Biochemist: Which surface does this 90-residue minibinder cover on its target, a DUF1307 domain-containing protein from Bacillaceae?

The target sequence is MRKILMMFCCTLLLFGCSMNSKTESKASQTVAIVAVTSVNTIVYTSKENSDQLKEIEKGFDAKKVQSGQNETPTTDLTLSFINDSGKKVEYNVNYKQNLVTALGGKVYKLDSKTIQSLQEQFMN

The starting binder is NKNYAVVSVPAKDDPSKLLWLVLQEKGNIYKIILLALSDGKVDVYTYEVDKKNGEELLRELIKKKAKEDGIDLSDEDIDKMVKEAFSQIN

This is the structural model for those sequences.
Amino acid sequence: MRKILMMFCCTLLLFGCSMNSKTESKASQTVAIVAVTSVNTIVYTSKENSDQLKEIEKGFDAKKVQSGQNETPTTDLTLSFINDSGKKVEYNVNYKQNLVTALGGKVYKLDSKTIQSLQEQFMN
Amino acid sequence: NKNYAVVSVPAKDDPSKLLWLVLQEKGNIYKIILLALSDGKVDVYTYEVDKKNGEELLRELIKKKAKEDGIDLSDEDIDKMVKEAFSQIN
Repeated sequence: MRKILMMFCCTLLLFGCSMNSKTESKASQTVAIVAVTSVNTIVYTSKENSDQLKEIEKGFDAKKVQSGQNETPTTDLTLSFINDSGKKVEYNVNYKQNLVTALGGKVYKLDSKTIQSLQEQFMN
Repeated sequence: NKNYAVVSVPAKDDPSKLLWLVLQEKGNIYKIILLALSDGKVDVYTYEVDKKNGEELLRELIKKKAKEDGIDLSDEDIDKMVKEAFSQIN
């Protein structure tokens, strides 16, 4: 259990949320972004595609909670952020609505320029 | 929409070392991406293989690349990873 690495449940906090996982201030660095569309898979790493990785991360850092969203948006792109501790955070992106949905179902809005950039990089 | 899988497994001796597998079905091939995370650094290996014998080749690639990057995985870990990846693709 401690080292439960079973991955699809990489978020160890699903059941232990009472640990008040402090809002960490320590720099957890993203080392890879895996982008999957219906036609392609593209990987950016901090080693080979650092500019693209940083741009995407910056756009996601500015996401804002979208309250009142009752229906799960459709998925055009899935992005997985893998950090230097091996943890994964995954978002399903809807281009038309400028929305991203986290694995637990929480929905956020991204700036339209960020969405446009994702479309240009990952469509086809 | 379920033409891809993302699965990871940590090394037996060091949970900070992980192998990630991204598997995508594209027509008659599998696109395979292995990400070897070790000591905060990542190495990426990409392959395209025919679906015929693709599962067997995938097991061989995982075993080889995990060993090359010092990520200790048992045959059981590899088998579980591969089974999980194919179960995600439908």

Structural biologist: The modelled site is a set of beta strands and adjoining loops, mixing nonpolar and polar side chains. All the structures and outcomes here are computed predictions about the interface, not measurements.

Biochemist: Start with L18R, in the binder's second strand. How does it bind compared with the starting design?

Structural biologist: About the same, by prediction. Neither the leucine nor the arginine version can be placed reliably on the target, so there are no contacts to compare. The start remains the parent, the best design so far, on which the next trial builds.

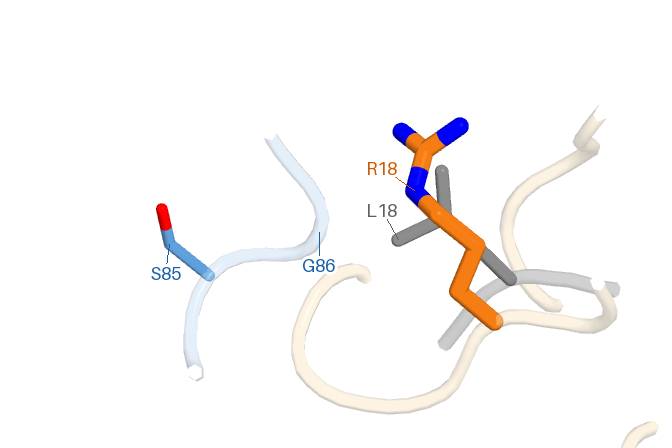
L18R is shown with the old side chain in gray, the new one in orange, and target Ser85 and Gly86 in blue. Throughout, dashed lines are the polar contacts of just the one model drawn; a bond that most other predictions lack is treated as absent in the text.

Biochemist: If we swap in K2R, does the binder hold on any differently?

Structural biologist: Yes, it is predicted to hold on far better, and it becomes the parent. The binder now has a credible placement, yet Arg2, in a loop, makes no consistent contact with the target. The contacts don't explain the gain.

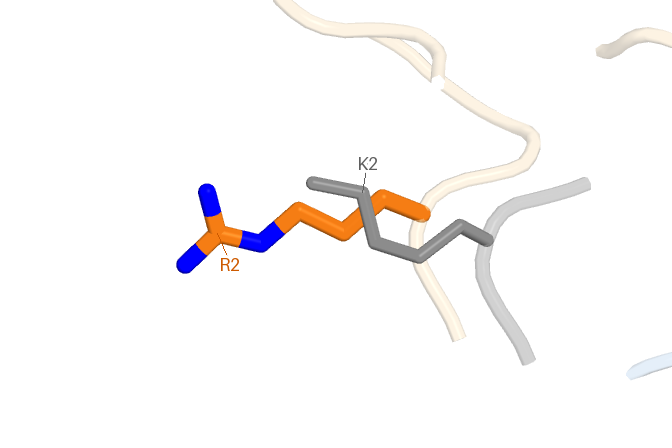
K2R is shown with no target residue close enough to draw.

Biochemist: What would you expect from S16N?

Structural biologist: Expect weaker binding, so Ser16 stays. Neither serine nor asparagine at this binder loop position steadily touches the target, which leaves the cause unclear.

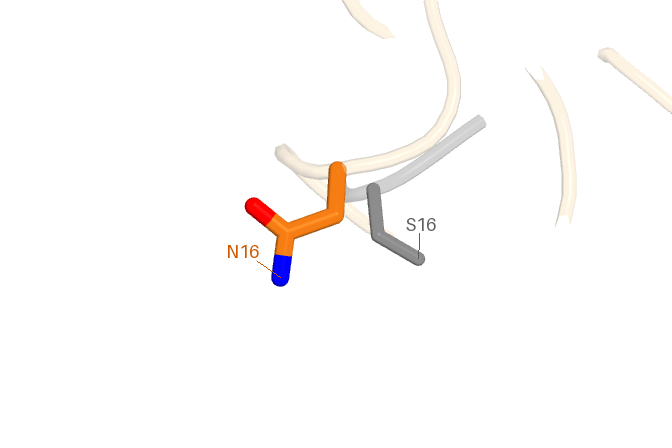
S16N appears without any nearby target residue.

Biochemist: Could D39G weaken the interaction?

Structural biologist: Unlikely; predicted binding stays similar. This binder loop residue has no lasting partner on the target as aspartate or glycine. Elsewhere, binder Leu18 gains contact with target Ser85, but the parent is unchanged.

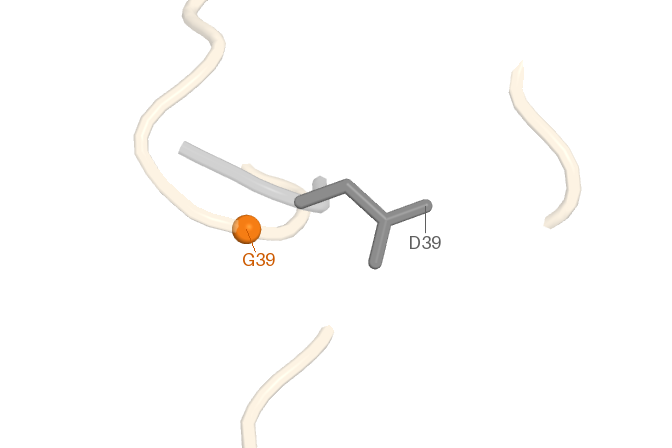
D39G is shown with no target residue in drawing range.

Biochemist: Describe how L37I binds compared with the parent.

Structural biologist: More weakly, in the prediction. Leu37, in the binder's third strand, rests against target Val31, and isoleucine does too. Branching nearer the backbone may fit less well in this parent, so leucine stays.

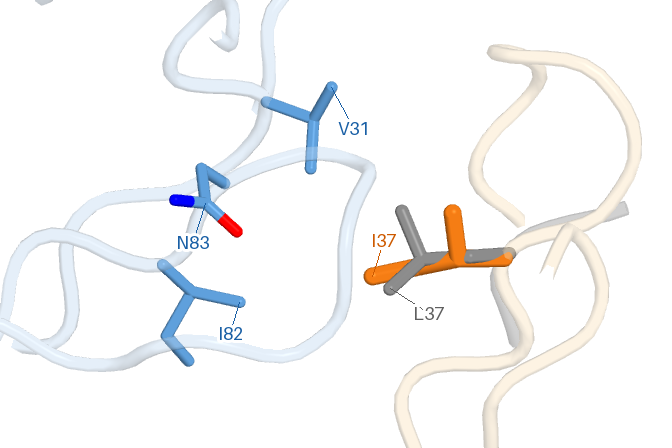
L37I is shown with target Val31, Ile82 and Asn83.

Biochemist: Does swapping in L37V change the hold?

Structural biologist: Yes, the predicted hold is far weaker. Where leucine meets target Val31 in the parent, the valine variant has no reliable placement at all. Valine branches like isoleucine and is shorter, which may compound a poor fit in this parent. It is dropped.

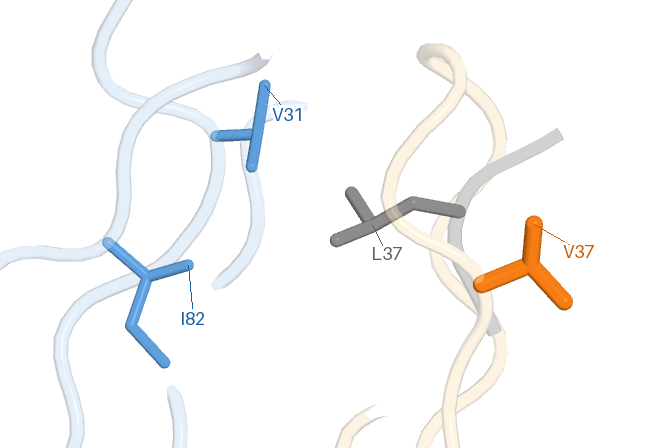
L37V is laid onto the parent's pose, beside target Val31 and Ile82.

Biochemist: What should I expect from I33V?

Structural biologist: Expect weaker binding. Binder Ile33, in the third strand, lies against target Thr41 and Val43, whereas valine keeps only Val43. The extra carbon probably supplies the reach to span both, and Ile33 is kept.

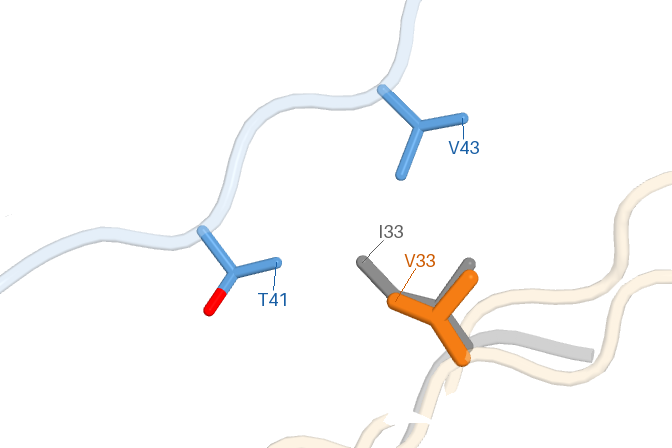
I33V is shown with target Thr41 and Val43.

Biochemist: Might V42S weaken binding?

Structural biologist: Yes, the predicted loss is large. Val42, in the binder's fourth strand, nestles against target Val31 and Thr45, while with serine the binder's whole placement becomes uncertain. A small polar side chain presumably cannot replace that nonpolar packing. Val42 stays.

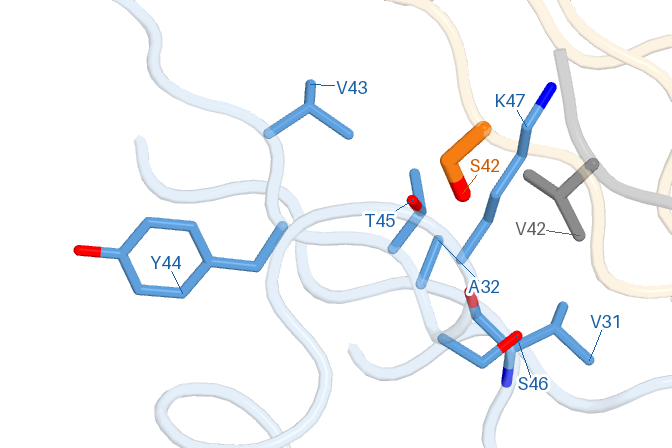
V42S is overlaid on the parent's pose, with target residues including Val31, Val43, Thr45 and Lys47.

Biochemist: How does V6F compare with the parent?

Structural biologist: It is predicted to bind far more tightly, making K2R/V6F the parent. Val6, in the binder's first strand, contacts only target Lys88. Phenylalanine also reaches target Val34, Ser80 and Ile82, so its ring probably covers a largely nonpolar patch that valine leaves open.

The surrounding contacts shift too. Binder Leu35 and Val44 pick up target Val34 and Val43, respectively, while binder Trp20, Val22 and Leu37 lose their respective packing against target Gly86, Val34 and Val31.

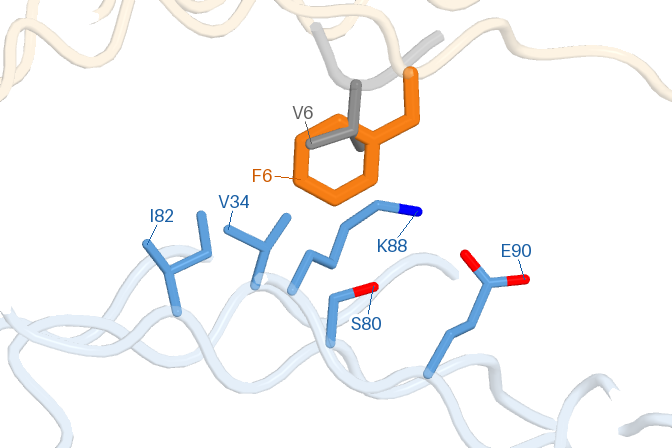
V6F is shown with target Val34, Ser80, Ile82, Lys88 and Glu90.

Biochemist: If we put D39G into this parent, does it hold differently?

Structural biologist: Not really; the computed hold is much as before. Again neither version of this binder loop residue engages the target steadily, and Asp39 remains.

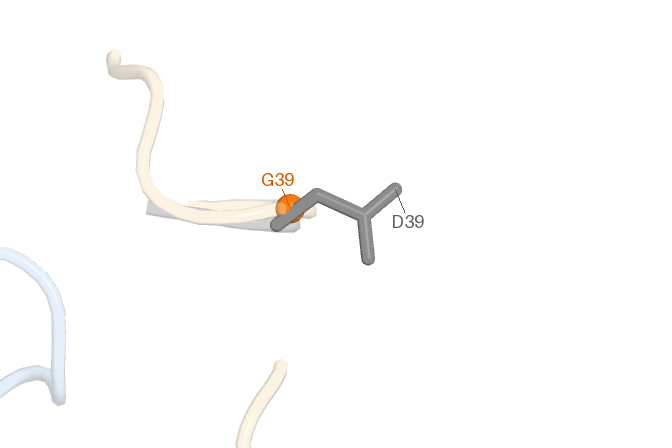
D39G is shown with the parent laid onto the new pose and no target residue near enough to draw.

Biochemist: And what would you expect from L37V on this parent?

Structural biologist: Expect roughly unchanged binding, so leucine stays. Binder Leu37 now only grazes target Val31 and the stretch from Asn83 to Gly86. Valine sits against target Gly86, whose backbone gains a hydrogen bond from binder Trp20. The same substitution is very costly without binder Phe6, which suggests that the ring makes the interface less dependent on position 37.

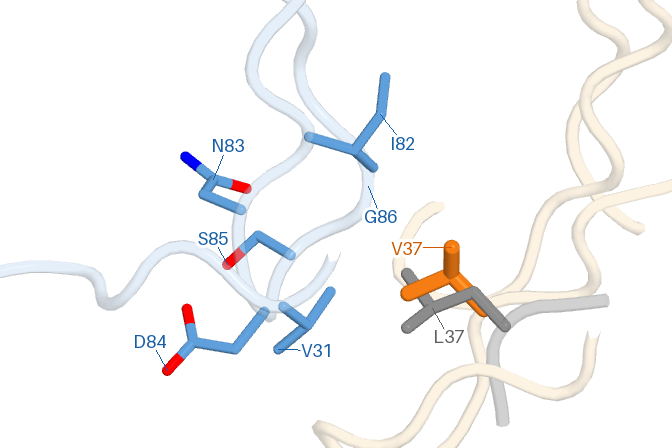
L37V is shown with target Val31 and Ile82 through Gly86.

Biochemist: Could Q24S weaken the interaction?

Structural biologist: Yes, it is predicted to. Gln24, in the binder's second strand, hydrogen-bonds to the backbone of target Thr37 and Thr41, also bonds to the Thr41 side chain, and lies against Asn40. Serine, probably too short for that network, merely brushes Thr41. Binder Asn3 also loses its hydrogen bond to the backbone of target Ser38. Gln24 is kept.

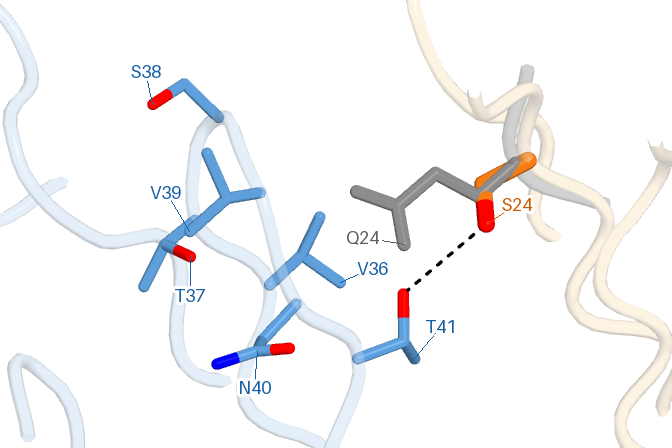
Q24S is shown with target Val36 through Thr41.

Biochemist: Describe the binding of K26Y relative to the parent.

Structural biologist: It is modelled to bind much as the parent does, and is not adopted. Lys26, in the binder's second strand, skims target Val39 and Asn40. Tyrosine settles against Val39, but binder Leu35 loses target Val34, possibly offsetting the gain.

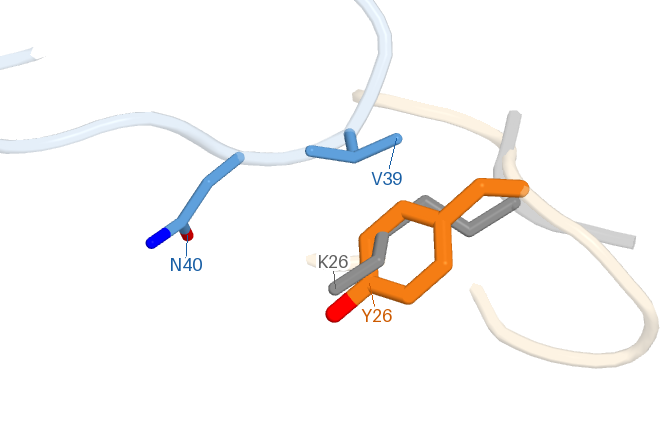
K26Y is shown with target Val39 and Asn40.

Biochemist: With E60K swapped in, is the hold any different?

Structural biologist: Not in the prediction. Position 60, in the binder's first helix, has no persistent target contact with either charge, which may be why the reversal matters little. Glu60 stays.

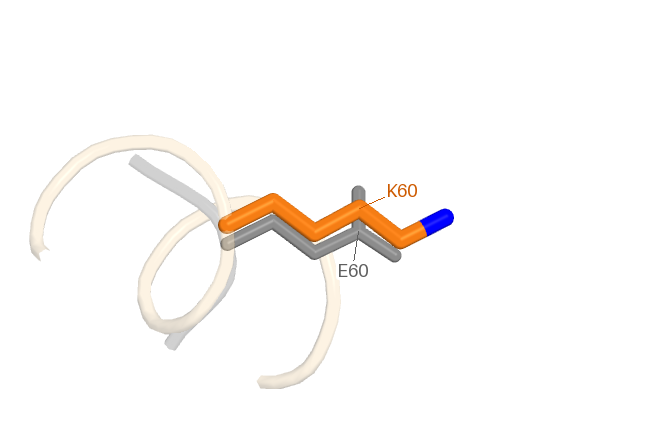
E60K appears with no target residue close by.

Biochemist: What do you expect of V44K?

Structural biologist: Expect similar binding. Val44, in the binder's fourth strand, touches target Val43. Lysine keeps that contact, hydrogen-bonds to the same residue's backbone, reaches target Thr45 and forms a salt bridge with target Glu48. Binder Leu35 meanwhile trades target Val34 for Val43. The cost of desolvating and ordering a lysine may cancel the additions, and the parent stands.

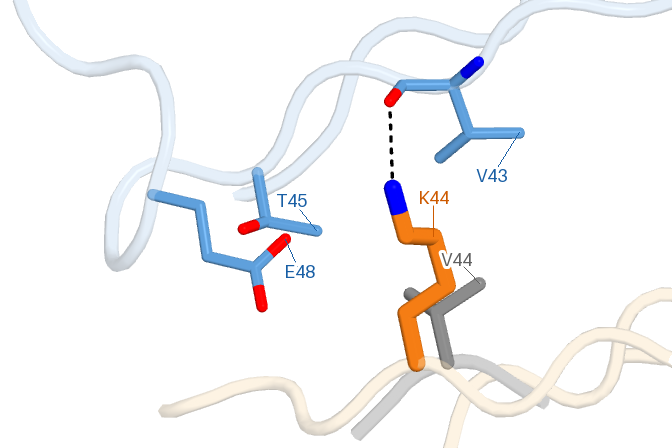
V44K is shown with target Val43, Thr45 and Glu48.

Biochemist: Could F6N weaken binding?

Structural biologist: Yes, predicted binding is far weaker. Asparagine hydrogen-bonds to target Ser80, Lys88 and Glu90, but gives up the ring's packing, including that against Val34 and Ile82. Binder Val22 regains target Val34 without rescuing the design. With valine also inferior here, the site seems to want a large nonpolar group. Phe6 stays.

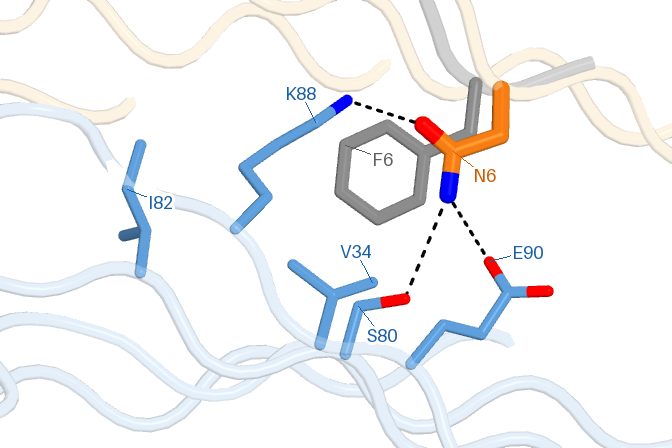
F6N is shown with target Val34, Ser80, Ile82, Lys88 and Glu90.

Biochemist: How does Q24E bind next to the parent?

Structural biologist: Far more weakly, by prediction, so it is dropped. Glutamate keeps the bond to the side chain of target Thr41 but loses the backbone bonds and the Asn40 contact. Binder Asn3 and Leu35 also let go of target Ser38 and Val34, respectively. Glutamate matches glutamine's length but is charged and lacks its hydrogen-bond donor. Taken with serine, that suggests both reach and the amide matter.

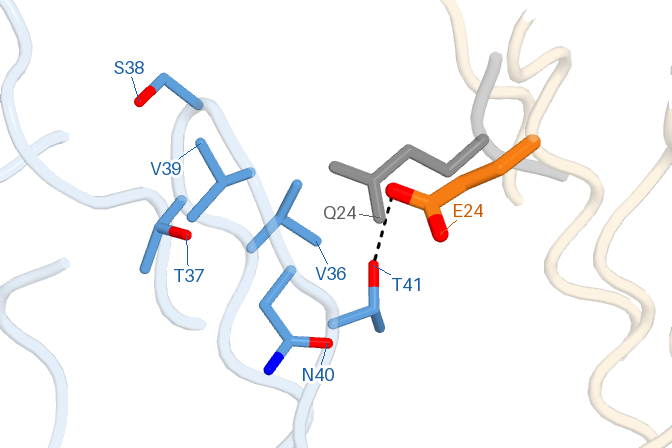
Q24E is shown with target Val36 through Thr41.

Biochemist: If we swap in K26L, does the hold change?

Structural biologist: Yes, it is predicted to hold on better, and it becomes the parent. Leucine turns lysine's glancing touch into nonpolar packing against target Val39. Tyrosine reaches that valine too without a gain, so contact alone isn't enough. The more compact leucine may fit without disturbing contacts elsewhere.

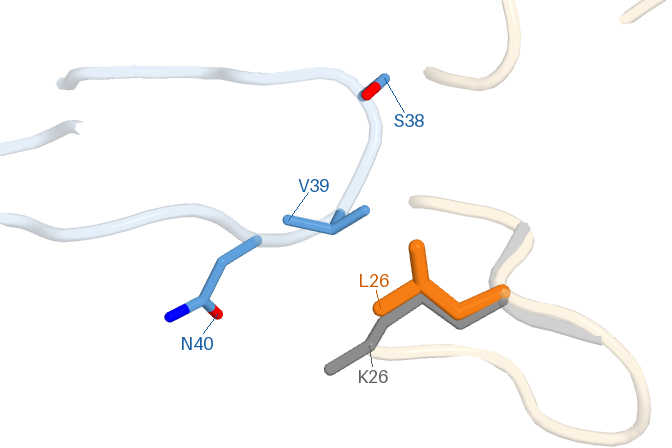
K26L is shown with target Ser38, Val39 and Asn40.

Biochemist: What would you expect from Y4F?

Structural biologist: Expect little change in binding. Tyr4, in the binder's first strand, leans on target Val36. Phenylalanine keeps that contact and adds target Thr78, while binder Arg2 gains a salt bridge with target Glu90. The hydroxyl looks dispensable, but removing it brings no clear benefit, so Tyr4 stays.

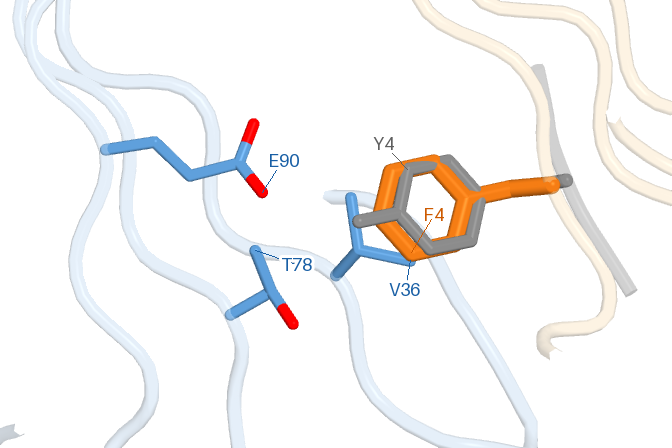
Y4F is shown with target Val36, Thr78 and Glu90.

Biochemist: Which design ranks best overall?

Structural biologist: K2R/V6F/K26L, which is predicted to bind far better than the start and has a confidently modelled interface.

Its sequence is NRNYAFVSVPAKDDPSKLLWLVLQELGNIYKIILLALSDGKVDVYTYEVDKKNGEELLRELIKKKAKEDGIDLSDEDIDKMVKEAFSQIN

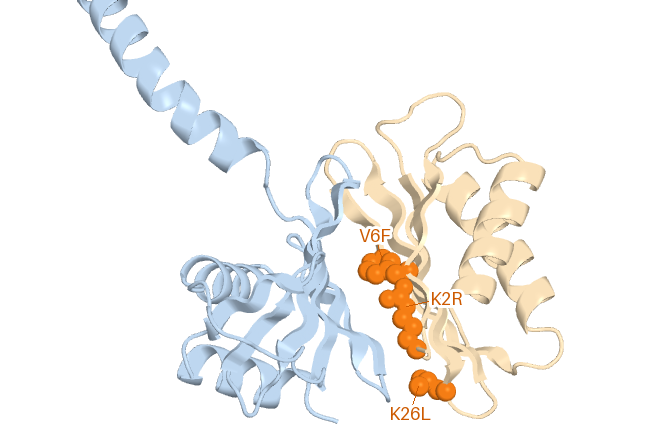
The whole complex shows the target in pale blue, the binder in pale orange, and the K2R/V6F/K26L side chains as orange spheres.

Biochemist: So what does this target want from a binder?

Structural biologist: The predictions favor a nonpolar strand surface with a precise polar anchor. On the binder, that means an aromatic ring at position 6 over target Val34 and Ile82, leucine at 26 against target Val39, isoleucine at 33 spanning target Thr41 and Val43, and valine at 42 against target Val31 and Thr45. The anchor is binder Gln24, bonding to the target backbone at Thr37 and Thr41. Binder Arg2 and Ser16 are also favored, for reasons the contacts don't reveal.

The predictions argue against small polar residues at binder positions 6 and 42, shorter side chains at 24 and 33, and an acid at 24. Leucine is the safer choice at 37, although valine is tolerated alongside Phe6. The substitutions tried at 4, 39, 44 and 60 change little, even when they add a salt bridge, so extra contacts alone are a poor guide to predicted affinity.